Edits to a minibinder against an Elioraea NlpC/P60 family protein

Target, an NlpC/P60 family protein from Elioraea sp., possibly a single domain of it: MREATMREAPVTALRHPPPWCGEYVGIPFAERGRTREGCDCWGLVRLVLAERWRVRVPSCDLIYRDTEDVEAIATTFATAAARGWRRVSGPYWREGDVALFRVAGRPVHVGLIVGWPWMLHVERGIDAACDRIDGLRWARRLDSVWRHPELIP

Starting binder, 93 residues: GVEEAIEILIELVELFEEGKISPNSPEFRRALKELAKIQGEDDEDGDEDAFEILYSLFYLVAKGNNNPEEIIRLLRRLFNLYIKKQYKKQQKQ

Folding the sequences together gives this model.
Amino acid sequence: MREATMREAPVTALRHPPPWCGEYVGIPFAERGRTREGCDCWGLVRLVLAERWRVRVPSCDLIYRDTEDVEAIATTFATAAARGWRRVSGPYWREGDVALFRVAGRPVHVGLIVGWPWMLHVERGIDAACDRIDGLRWARRLDSVWRHPELIP
Amino acid sequence: GVEEAIEILIELVELFEEGKISPNSPEFRRALKELAKIQGEDDEDGDEDAFEILYSLFYLVAKGNNNPEEIIRLLRRLFNLYIKKQYKKQQKQ
């Protein structure tokens, strides 16, 4: 085997979410929230990336009044490639990757992959939770998965 | 204990999502009784939410005609309460 360019092994699915996820479970949903007192979907991802991986995601200058601003969210991920985020295909999705989901056909929800197939996410009406990306609610809504440049080997 | 409850909840959600278990099945009733036993073995802060969810699940089973989506939602909420509980127990060591 002389193929030295392949650095990543396919990710083995976890039976359980990592126990550290329990630190974040229960953070309430809050529009534009970015702290443990309340987060929206993007705010939770940014909080955890900063605390667990020391990755400081530049603030999306997408000013949205609530999570229904689909153009702002779509614009955020359209500029992610210009900022060096790498789109990642399965089965290489690993902890620290960000999953983008379609809701009503629009890519407006994000979750943080904490170890395939588990994500940590928050949505209106429920507190932050571990959920399966490959589960009934989310598998068919998965739009794309992105890796921050500081997490690229 | 808490780890057993997490395993039960993962399996139940999988079975309901795949359509392999009915809310009326003896298997689901047995699983709920085991979860109730595990919940009752330890007195921990925040347990009222877990008891309330279990009560709701038993109520839905007693009605005999329930929406699997509602059951899945309640099971996932209980699962996440146990994930948080597991984390808190590890912090006490």
């Amino acid at each position: 085997m002389r193929e030295a360019t392949m650095r990543e092994a396919p990710v083995t699915a976890l039976r359980h979410p990592p126990p550290w996820c329990g630190e974040y479970v229960g953070i309430p949903f809050a529009e534009r929230g970015r702290t443990r007192e309340g987060c929206d979907c993007w705010g939770l991802v940014r909080l955890v990336l900063a605390e667990r991986w020391r990755v400081r995601v530049p603030s999306c200058d997408l000013i949205y009044r609530d999570t229904e601003d689909v153009e702002a969210i779509a614009t955020t991920f359209a500029t992610a490639a210009a900022r060096g985020w790498r789109r990642v295909s399965g089965p290489y999705w690993r902890e620290g990757d960000v999953a983008l989901f379609r809701v009503a056909g629009r890519p407006v929800h994000v979750g943080l992959i904490v170890g395939w197939p588990w994500m940590l996410h928050v949505e209106r009406g429920i507190d932050a939770a571990c959920d399966r990306i490959d589960g009934l609610r989310w598998a068919r809504r998965l739009d794309s998965v992105w890796r921050h440049p500081e997490l690229i080997p | 204990g808490v780890e057993e409850a997490i395993e039960i909840l993962i399996e139940l959600v999988e079975l309901f999502e795949e359509g392999k278990i009915s809310p009326n099945s003896p298997e689901f009733r047995r699983a709920l009784k085991e979860l109730a036993k595990i919940q009752g073995e330890d007195d921990e802060d925040g347990d009222e939410d877990a008891f309330e969810i279990l009560y709701s699940l038993f109520y839905l089973v007693a009605k005999g005609n329930n929406n699997p989506e509602e059951i899945i939602r309640l099971l996932r909420r209980l699962f996440n309460l146990y994930i948080k509980k597991q984390y808190k127990k590890q912090q006490k060591q």

The binder's first helix meets target Arg15, His16, Trp118 and Leu136. Its fourth helix runs past target Arg137, the strand from Ala129 to Asp131, and the stretch from Pro17 to Val25. All structures and changes in binding here are computed, not measured. Each design edits the parent, the best binder so far.

Design 1 is p.Glu17Lys/p.Gln90Arg. Binder Glu17 rests on target Leu136, and Gln90 grazes target Pro19. Judged against the parent, predicted binding is greatly diminished. Arg90 settles on Pro19, but Lys17 finds no steady partner and binder Glu14 loses its salt bridge to target Arg15. Added positive charge may suit this arginine-bearing surface poorly.

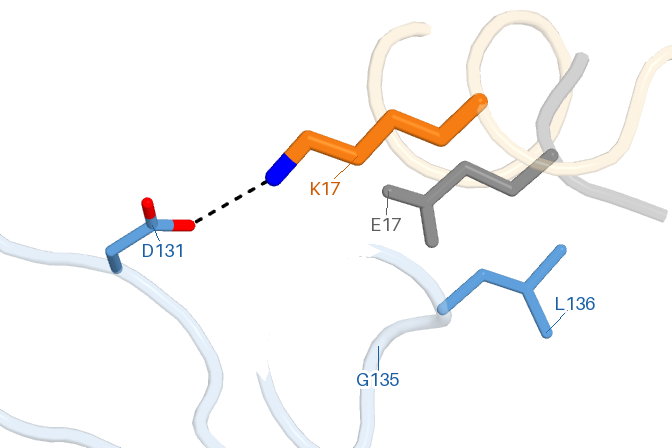
p.Glu17Lys near target Asp131, Gly135 and Leu136, with the old side chain gray, the new one orange and target residues blue. Throughout, dashed lines are the polar contacts of just the one model drawn; the text goes by what most predictions agree on, which may be fewer bonds.

Design 2 is p.Asn80Leu/p.Gln86Phe. Binder Asn80 lies against target Ala129 and Cys130, hydrogen-bonding to the Cys130 backbone, while Gln86 brushes target Pro19. The prediction is a large regression from the parent. The variant cannot be placed reliably. Leucine cannot make that hydrogen bond, a plausible cost, though Phe86 may contribute.

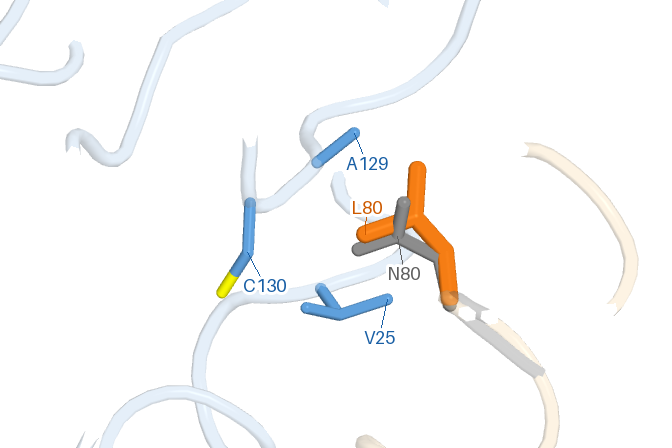
p.Asn80Leu, overlaid on the parent's pose, near target Val25, Ala129 and Cys130.

Design 3 is p.Glu14Ala/p.Lys84Glu. Binder Glu14 pairs with target Arg15, and Lys84 leans on target Val25. Of parent and variant, the better predicted binder is the parent, by far. No dependable arrangement emerges. Alanine cannot form a salt bridge, and glutamate may cover Val25 less well than lysine's longer hydrocarbon stem.

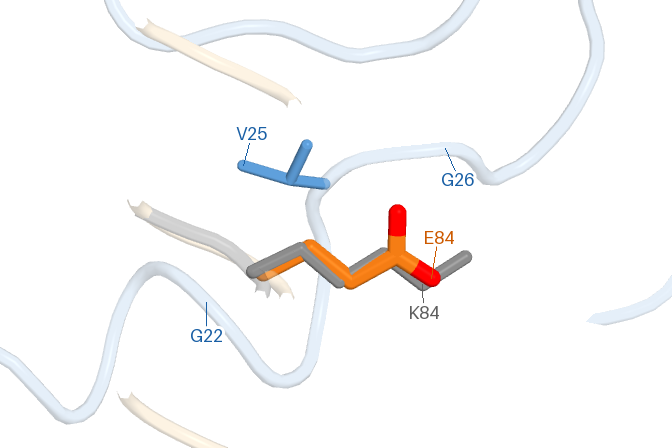
p.Lys84Glu near target Gly22, Val25 and Gly26.

Design 4 is p.Arg76Gln/p.Tyr87Asn. Binder Arg76 bridges to target Asp131 but sits against the like-charged Arg137, and Tyr87 covers target Trp20, Gly22 and Glu23. Against the parent, the edits confer weaker predicted binding. Gln76 only skims Asp131. Asn87 keeps Gly22 and Glu23 and hydrogen-bonds to the target's Pro19 backbone, which perhaps cannot replace a ring's broad packing.

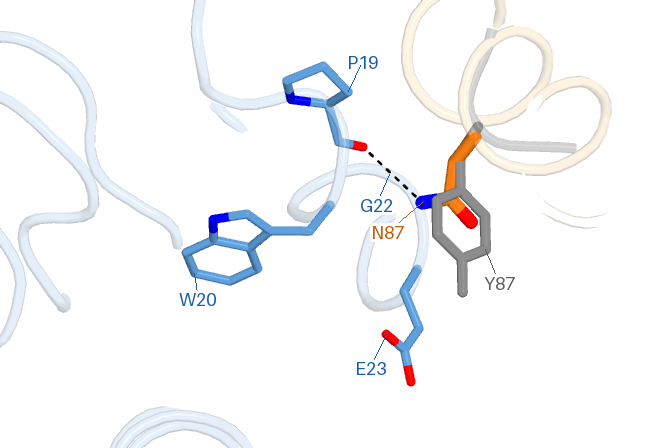
p.Tyr87Asn near target Pro19, Trp20, Gly22 and Glu23.

Design 5 is p.Glu17Tyr/p.Ile83Thr. Binder Glu17 touches target Leu136, and Ile83 touches target Pro17. This pair is modelled as a steep step down from the parent. Its position on the target is uncertain. Tyrosine may be too bulky beside the Leu136 loop, or threonine too small and polar for the proline ring.

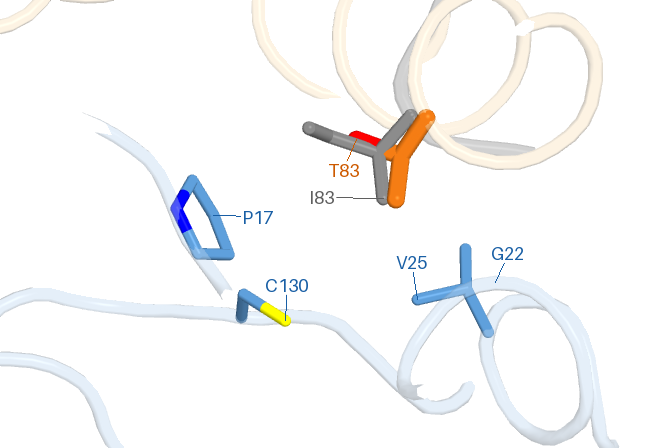
p.Ile83Thr near target Pro17, Gly22, Val25 and Cys130.

Design 6 is p.Glu14Tyr/p.Tyr87Arg, replacing the binder's salt bridge to target Arg15 and its ring over target Trp20, Gly22 and Glu23. Of the two binders, the parent is expected to be much the stronger. The variant has no trustworthy placement. As in design 4, losing the ring at 87 is a possible cause, but it is not isolated.

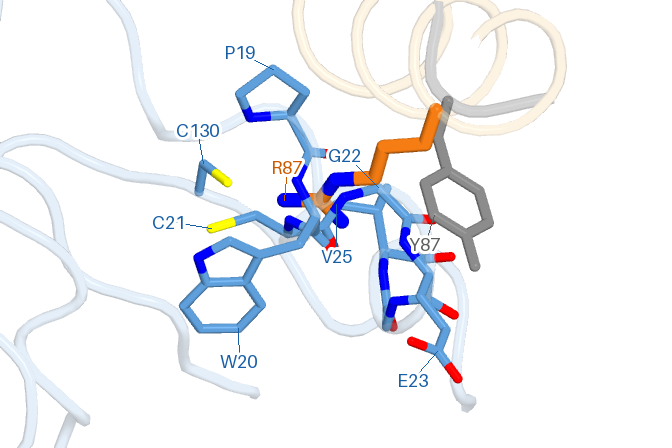
p.Tyr87Arg, overlaid on the parent's pose, near target Trp20, Gly22 and Glu23.

Design 7 is p.Glu14Lys/p.Arg76Ile. Binder Glu14 pairs with target Arg15, and Arg76 with target Asp131, close to Arg137. Judged against the parent, predicted binding is about unchanged. Lys14 has no steady contact, Ile76 grazes target Cys130 and Asp131, and binder Glu17 gains target Gly135. Relief of the repulsion from Arg137 may offset the lost salt bridges. The starting binder remains the parent.

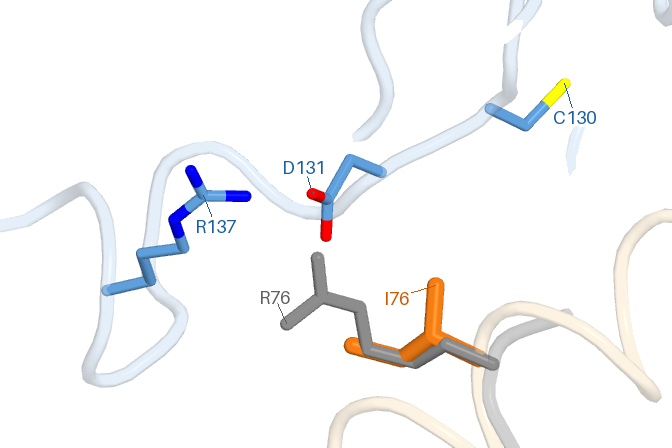
p.Arg76Ile near target Cys130, Asp131 and Arg137.

Design 8 is p.Glu11Asp/p.Arg76Glu. Binder Glu11 hardly reaches target Arg15, and Arg76 lies by target Asp131 and Arg137. The prediction is an improvement on the parent, and both edits carry forward. Asp11 forms a salt bridge with Arg15, and Glu76 forms one with Arg137 despite the nearby negative charge of Asp131. Binder Ile10 leaves target Trp118. Better charge matching is the likely gain, though neither edit can be credited alone.

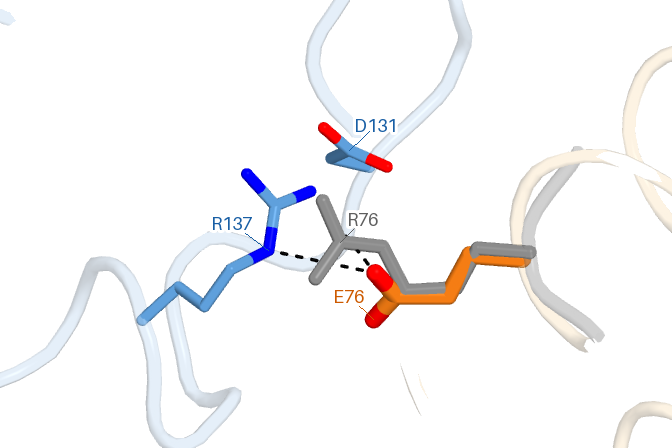
p.Arg76Glu near target Asp131 and Arg137.

Design 9 is p.Glu17Tyr/p.Asn80Glu. Binder Glu17 now touches target Gly135 and Leu136 and hydrogen-bonds to the Leu136 backbone. Asn80 meets target Val25 and Ala129 and bonds to the Cys130 backbone. Between parent and variant, the prediction strongly favors the parent. No convincing complex results, perhaps because the larger side chains disturb both backbone bonds.

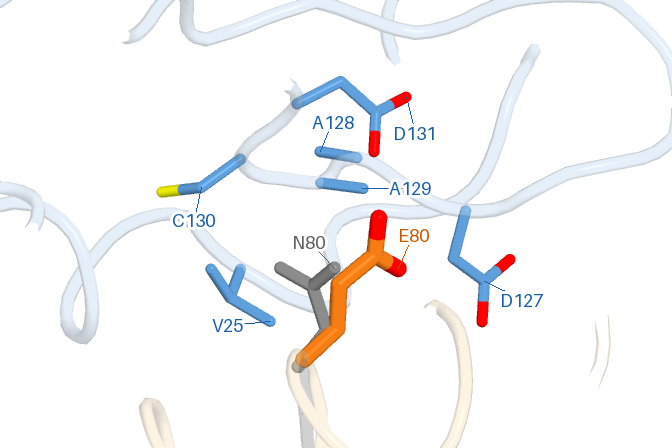
p.Asn80Glu, overlaid on the parent's pose, near target Val25, Ala129, Cys130 and Asp131.

Design 10 is p.Glu17Asn/p.Ile83Leu. Binder Glu17 holds the target's Gly135–Leu136 loop, and Ile83 rests on target Pro17. Against the parent, the edits confer improved predicted binding, and both are kept. Asn17 retains Gly135 and the backbone bond, and Leu83 stays on Pro17. Binder Pro68 gains target Leu136 and Ile72 gains Leu136 and Arg137, while Tyr87 leaves target Trp20. The shorter Asn17 or reshaped Leu83 may let the helices seat more closely.

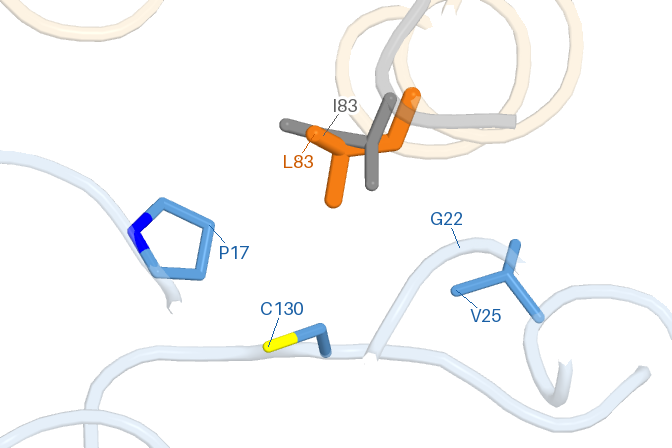
p.Ile83Leu near target Pro17, Gly22, Val25 and Cys130.

Design 11 is p.Ile72Val/p.Arg73Phe. Binder Ile72 contacts target Leu136 and Arg137, and Arg73 also lies against Arg137. The pair is modelled as an advance and becomes the parent. Val72 makes only slight contact, while Phe73 covers target Ile126 and Arg137. Binder Glu69 gains Arg137, and binder Arg77 gains Ile126 and a salt bridge to target Asp131. Trading a like charge for an aromatic ring probably helps, although Val72 may share the effect.

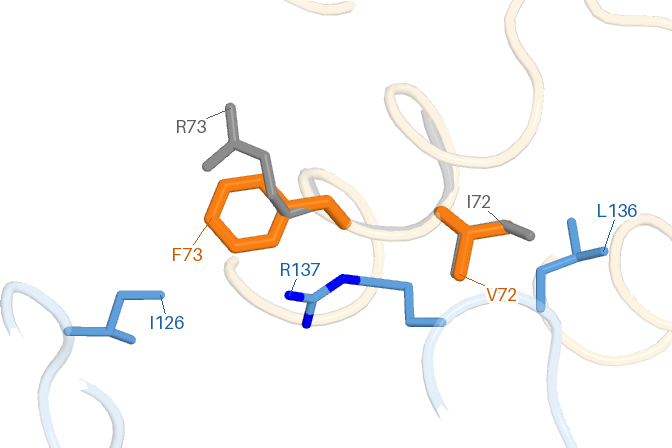
p.Ile72Val/p.Arg73Phe near target Ile126, Leu136 and Arg137.

Design 12 is p.Glu14Gln/p.Asn17Pro. Binder Glu14 now pairs with target Arg132, and Asn17 touches target Gly135 and bonds to the Leu136 backbone. Of the two, the parent is by far the better predicted binder. Gln14 merely brushes Leu136, and Pro17 of the binder has no steady partner. Binder Glu7, Pro68 and Glu69 also lose contacts. Proline cannot offer asparagine's hydrogen bond and may distort the helix.

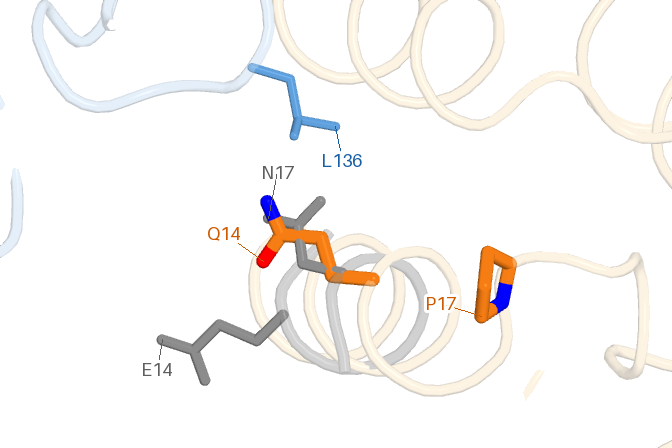
p.Glu14Gln/p.Asn17Pro near target Leu136, with the parent overlaid on the variant's pose.

Design 13 is p.Glu76Thr/p.Gln91Lys. Binder Glu76 bridges to target Arg137 while pressing on Asp131, and Gln91 has no stable contact. Judged against the parent, expected binding is much the same, so the parent stays. Thr76 skims target Cys130 and Asp131, and Lys91 stays free. Binder Arg77 loses target Ile126 and Asp131, while Glu69 gains target Leu136 and Leu83 gains Cys130. The attraction and repulsion at Glu76 may roughly cancel.

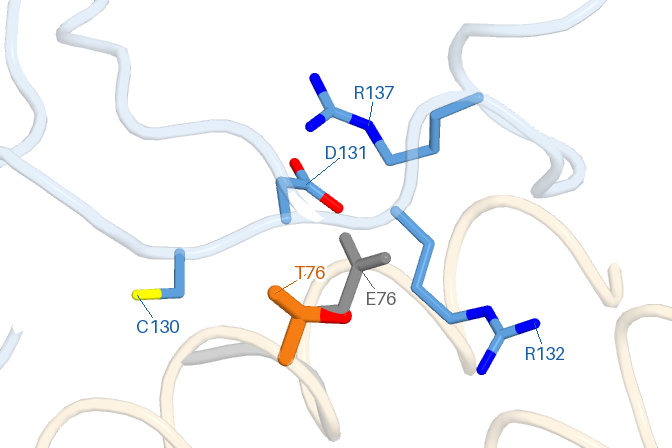
p.Glu76Thr near target Cys130, Asp131, Arg132 and Arg137.

Design 14 is p.Glu7Ser/p.Phe79Met. Binder Glu7 forms a salt bridge with target Arg15 and a hydrogen bond with His16, and Phe79 lies on target Pro17 and Trp118. The prediction is a regression from the parent. Ser7 only hydrogen-bonds to Arg15, Met79 keeps only Trp118, and binder Arg77 again loses Ile126 and Asp131. Both the lost charge and the lost ring could matter.

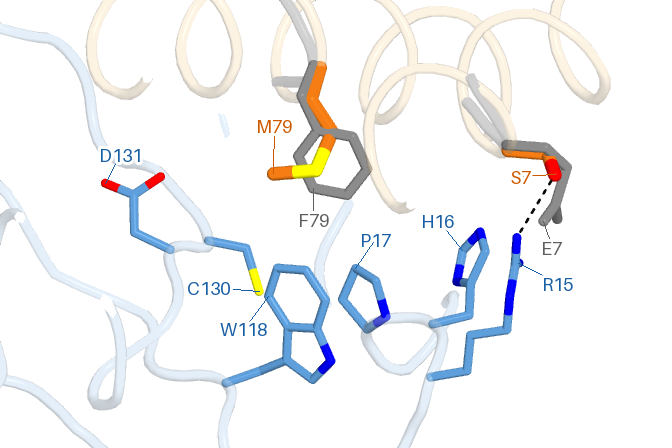
p.Glu7Ser/p.Phe79Met near target Arg15, His16, Pro17 and Trp118.

Design 15 is p.Asp11Glu/p.Phe16Tyr. Binder Asp11 pairs with target Arg15, and Phe16 scarcely meets target Leu136. Between parent and variant, the parent is predicted to bind far better. The variant has no reliable placement. Glutamate at 11 made little contact earlier, and a hydroxyl at 16 might upset the binder's own packing, but the contacts do not explain so large a drop.

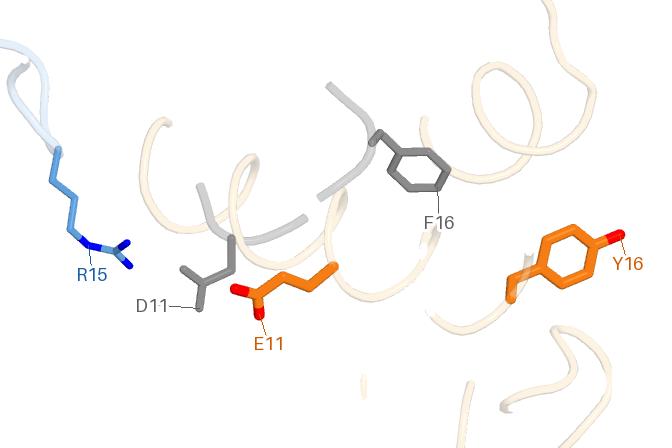
p.Asp11Glu/p.Phe16Tyr, overlaid on the parent's pose, near target Arg15.

Design 16 is p.Glu69Ile/p.Asn80Glu. Binder Glu69 touches target Arg137 and bridges to Arg140 and Arg141. Asn80 nestles among target Val25, Ala129 and Cys130, hydrogen-bonding to the Cys130 backbone and Asp131. Against the parent, the edits confer sharply diminished predicted binding. The arrangement is unresolved. Isoleucine cannot pair with the arginines, and Glu80 would probably be repelled by Asp131.

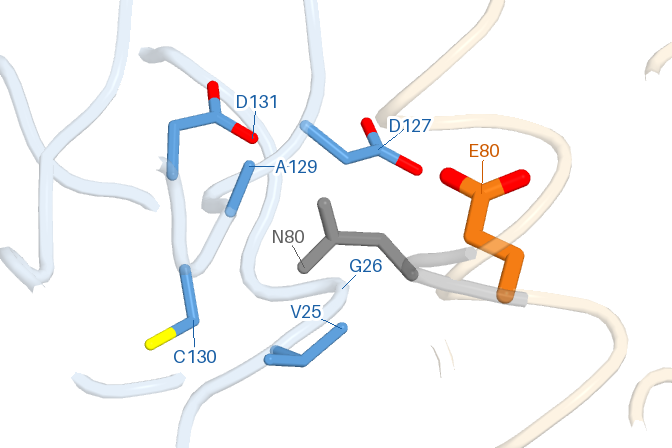
p.Asn80Glu, overlaid on the parent's pose, near target Val25, Ala129, Cys130 and Asp131.

Design 17 is p.Phe16Glu/p.Gln90Ala. Binder Phe16 grazes target Leu136, and Gln90 now has no steady partner. The pair is modelled as a large step back from the parent. No credible complex appears, and such slight contacts do not explain why. Phe16 may support the binder's fold.

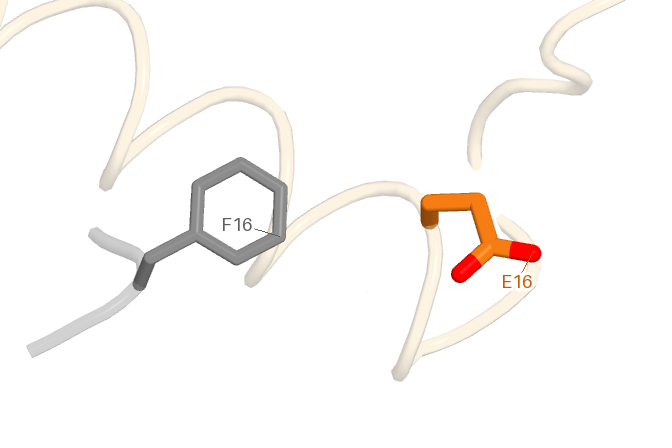
p.Phe16Glu, overlaid on the parent's pose, with no target residue close enough to draw.

The best overall is design 11, predicted to bind far better than the start and with a confidently modelled interface. It carries p.Glu11Asp/p.Glu17Asn/p.Ile72Val/p.Arg73Phe/p.Arg76Glu/p.Ile83Leu.

Final binder: GVEEAIEILIDLVELFNEGKISPNSPEFRRALKELAKIQGEDDEDGDEDAFEILYSLFYLVAKGNNNPEEIVFLLERLFNLYLKKQYKKQQKQ

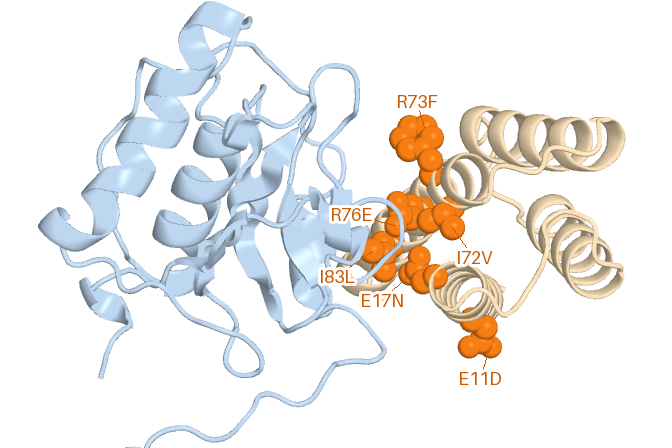
The final complex, with the target pale blue, the binder pale orange and side chains that differ from the start as orange spheres.

Since the edits came in pairs, preferences at single positions are inferences. The predictions favor acids facing the target's arginines: binder Glu7 and Asp11 at Arg15, and Glu69 at Arg140 and Arg141. Glu14 at Arg132 and Glu76 at Arg137 fit this pattern, though each position lost its acid in a design with little predicted change. They also favor compact amides against target backbone, with binder Asn17 at Leu136 and Asn80 at Cys130. Every design that replaces Asn80 fares far worse.

For packing, the predictions favor binder Ile10 on target Arg15 and His16, Phe73 on Ile126 and Arg137, Phe79 on Pro17 and Trp118, Leu83 on Pro17, and Tyr87 on Gly22 and Glu23. They argue against arginine at binder 73 or 76 beside target Arg137, lysine, tyrosine or proline at 17, threonine at 83, removing the rings at 79 and 87, and making Phe16 more polar.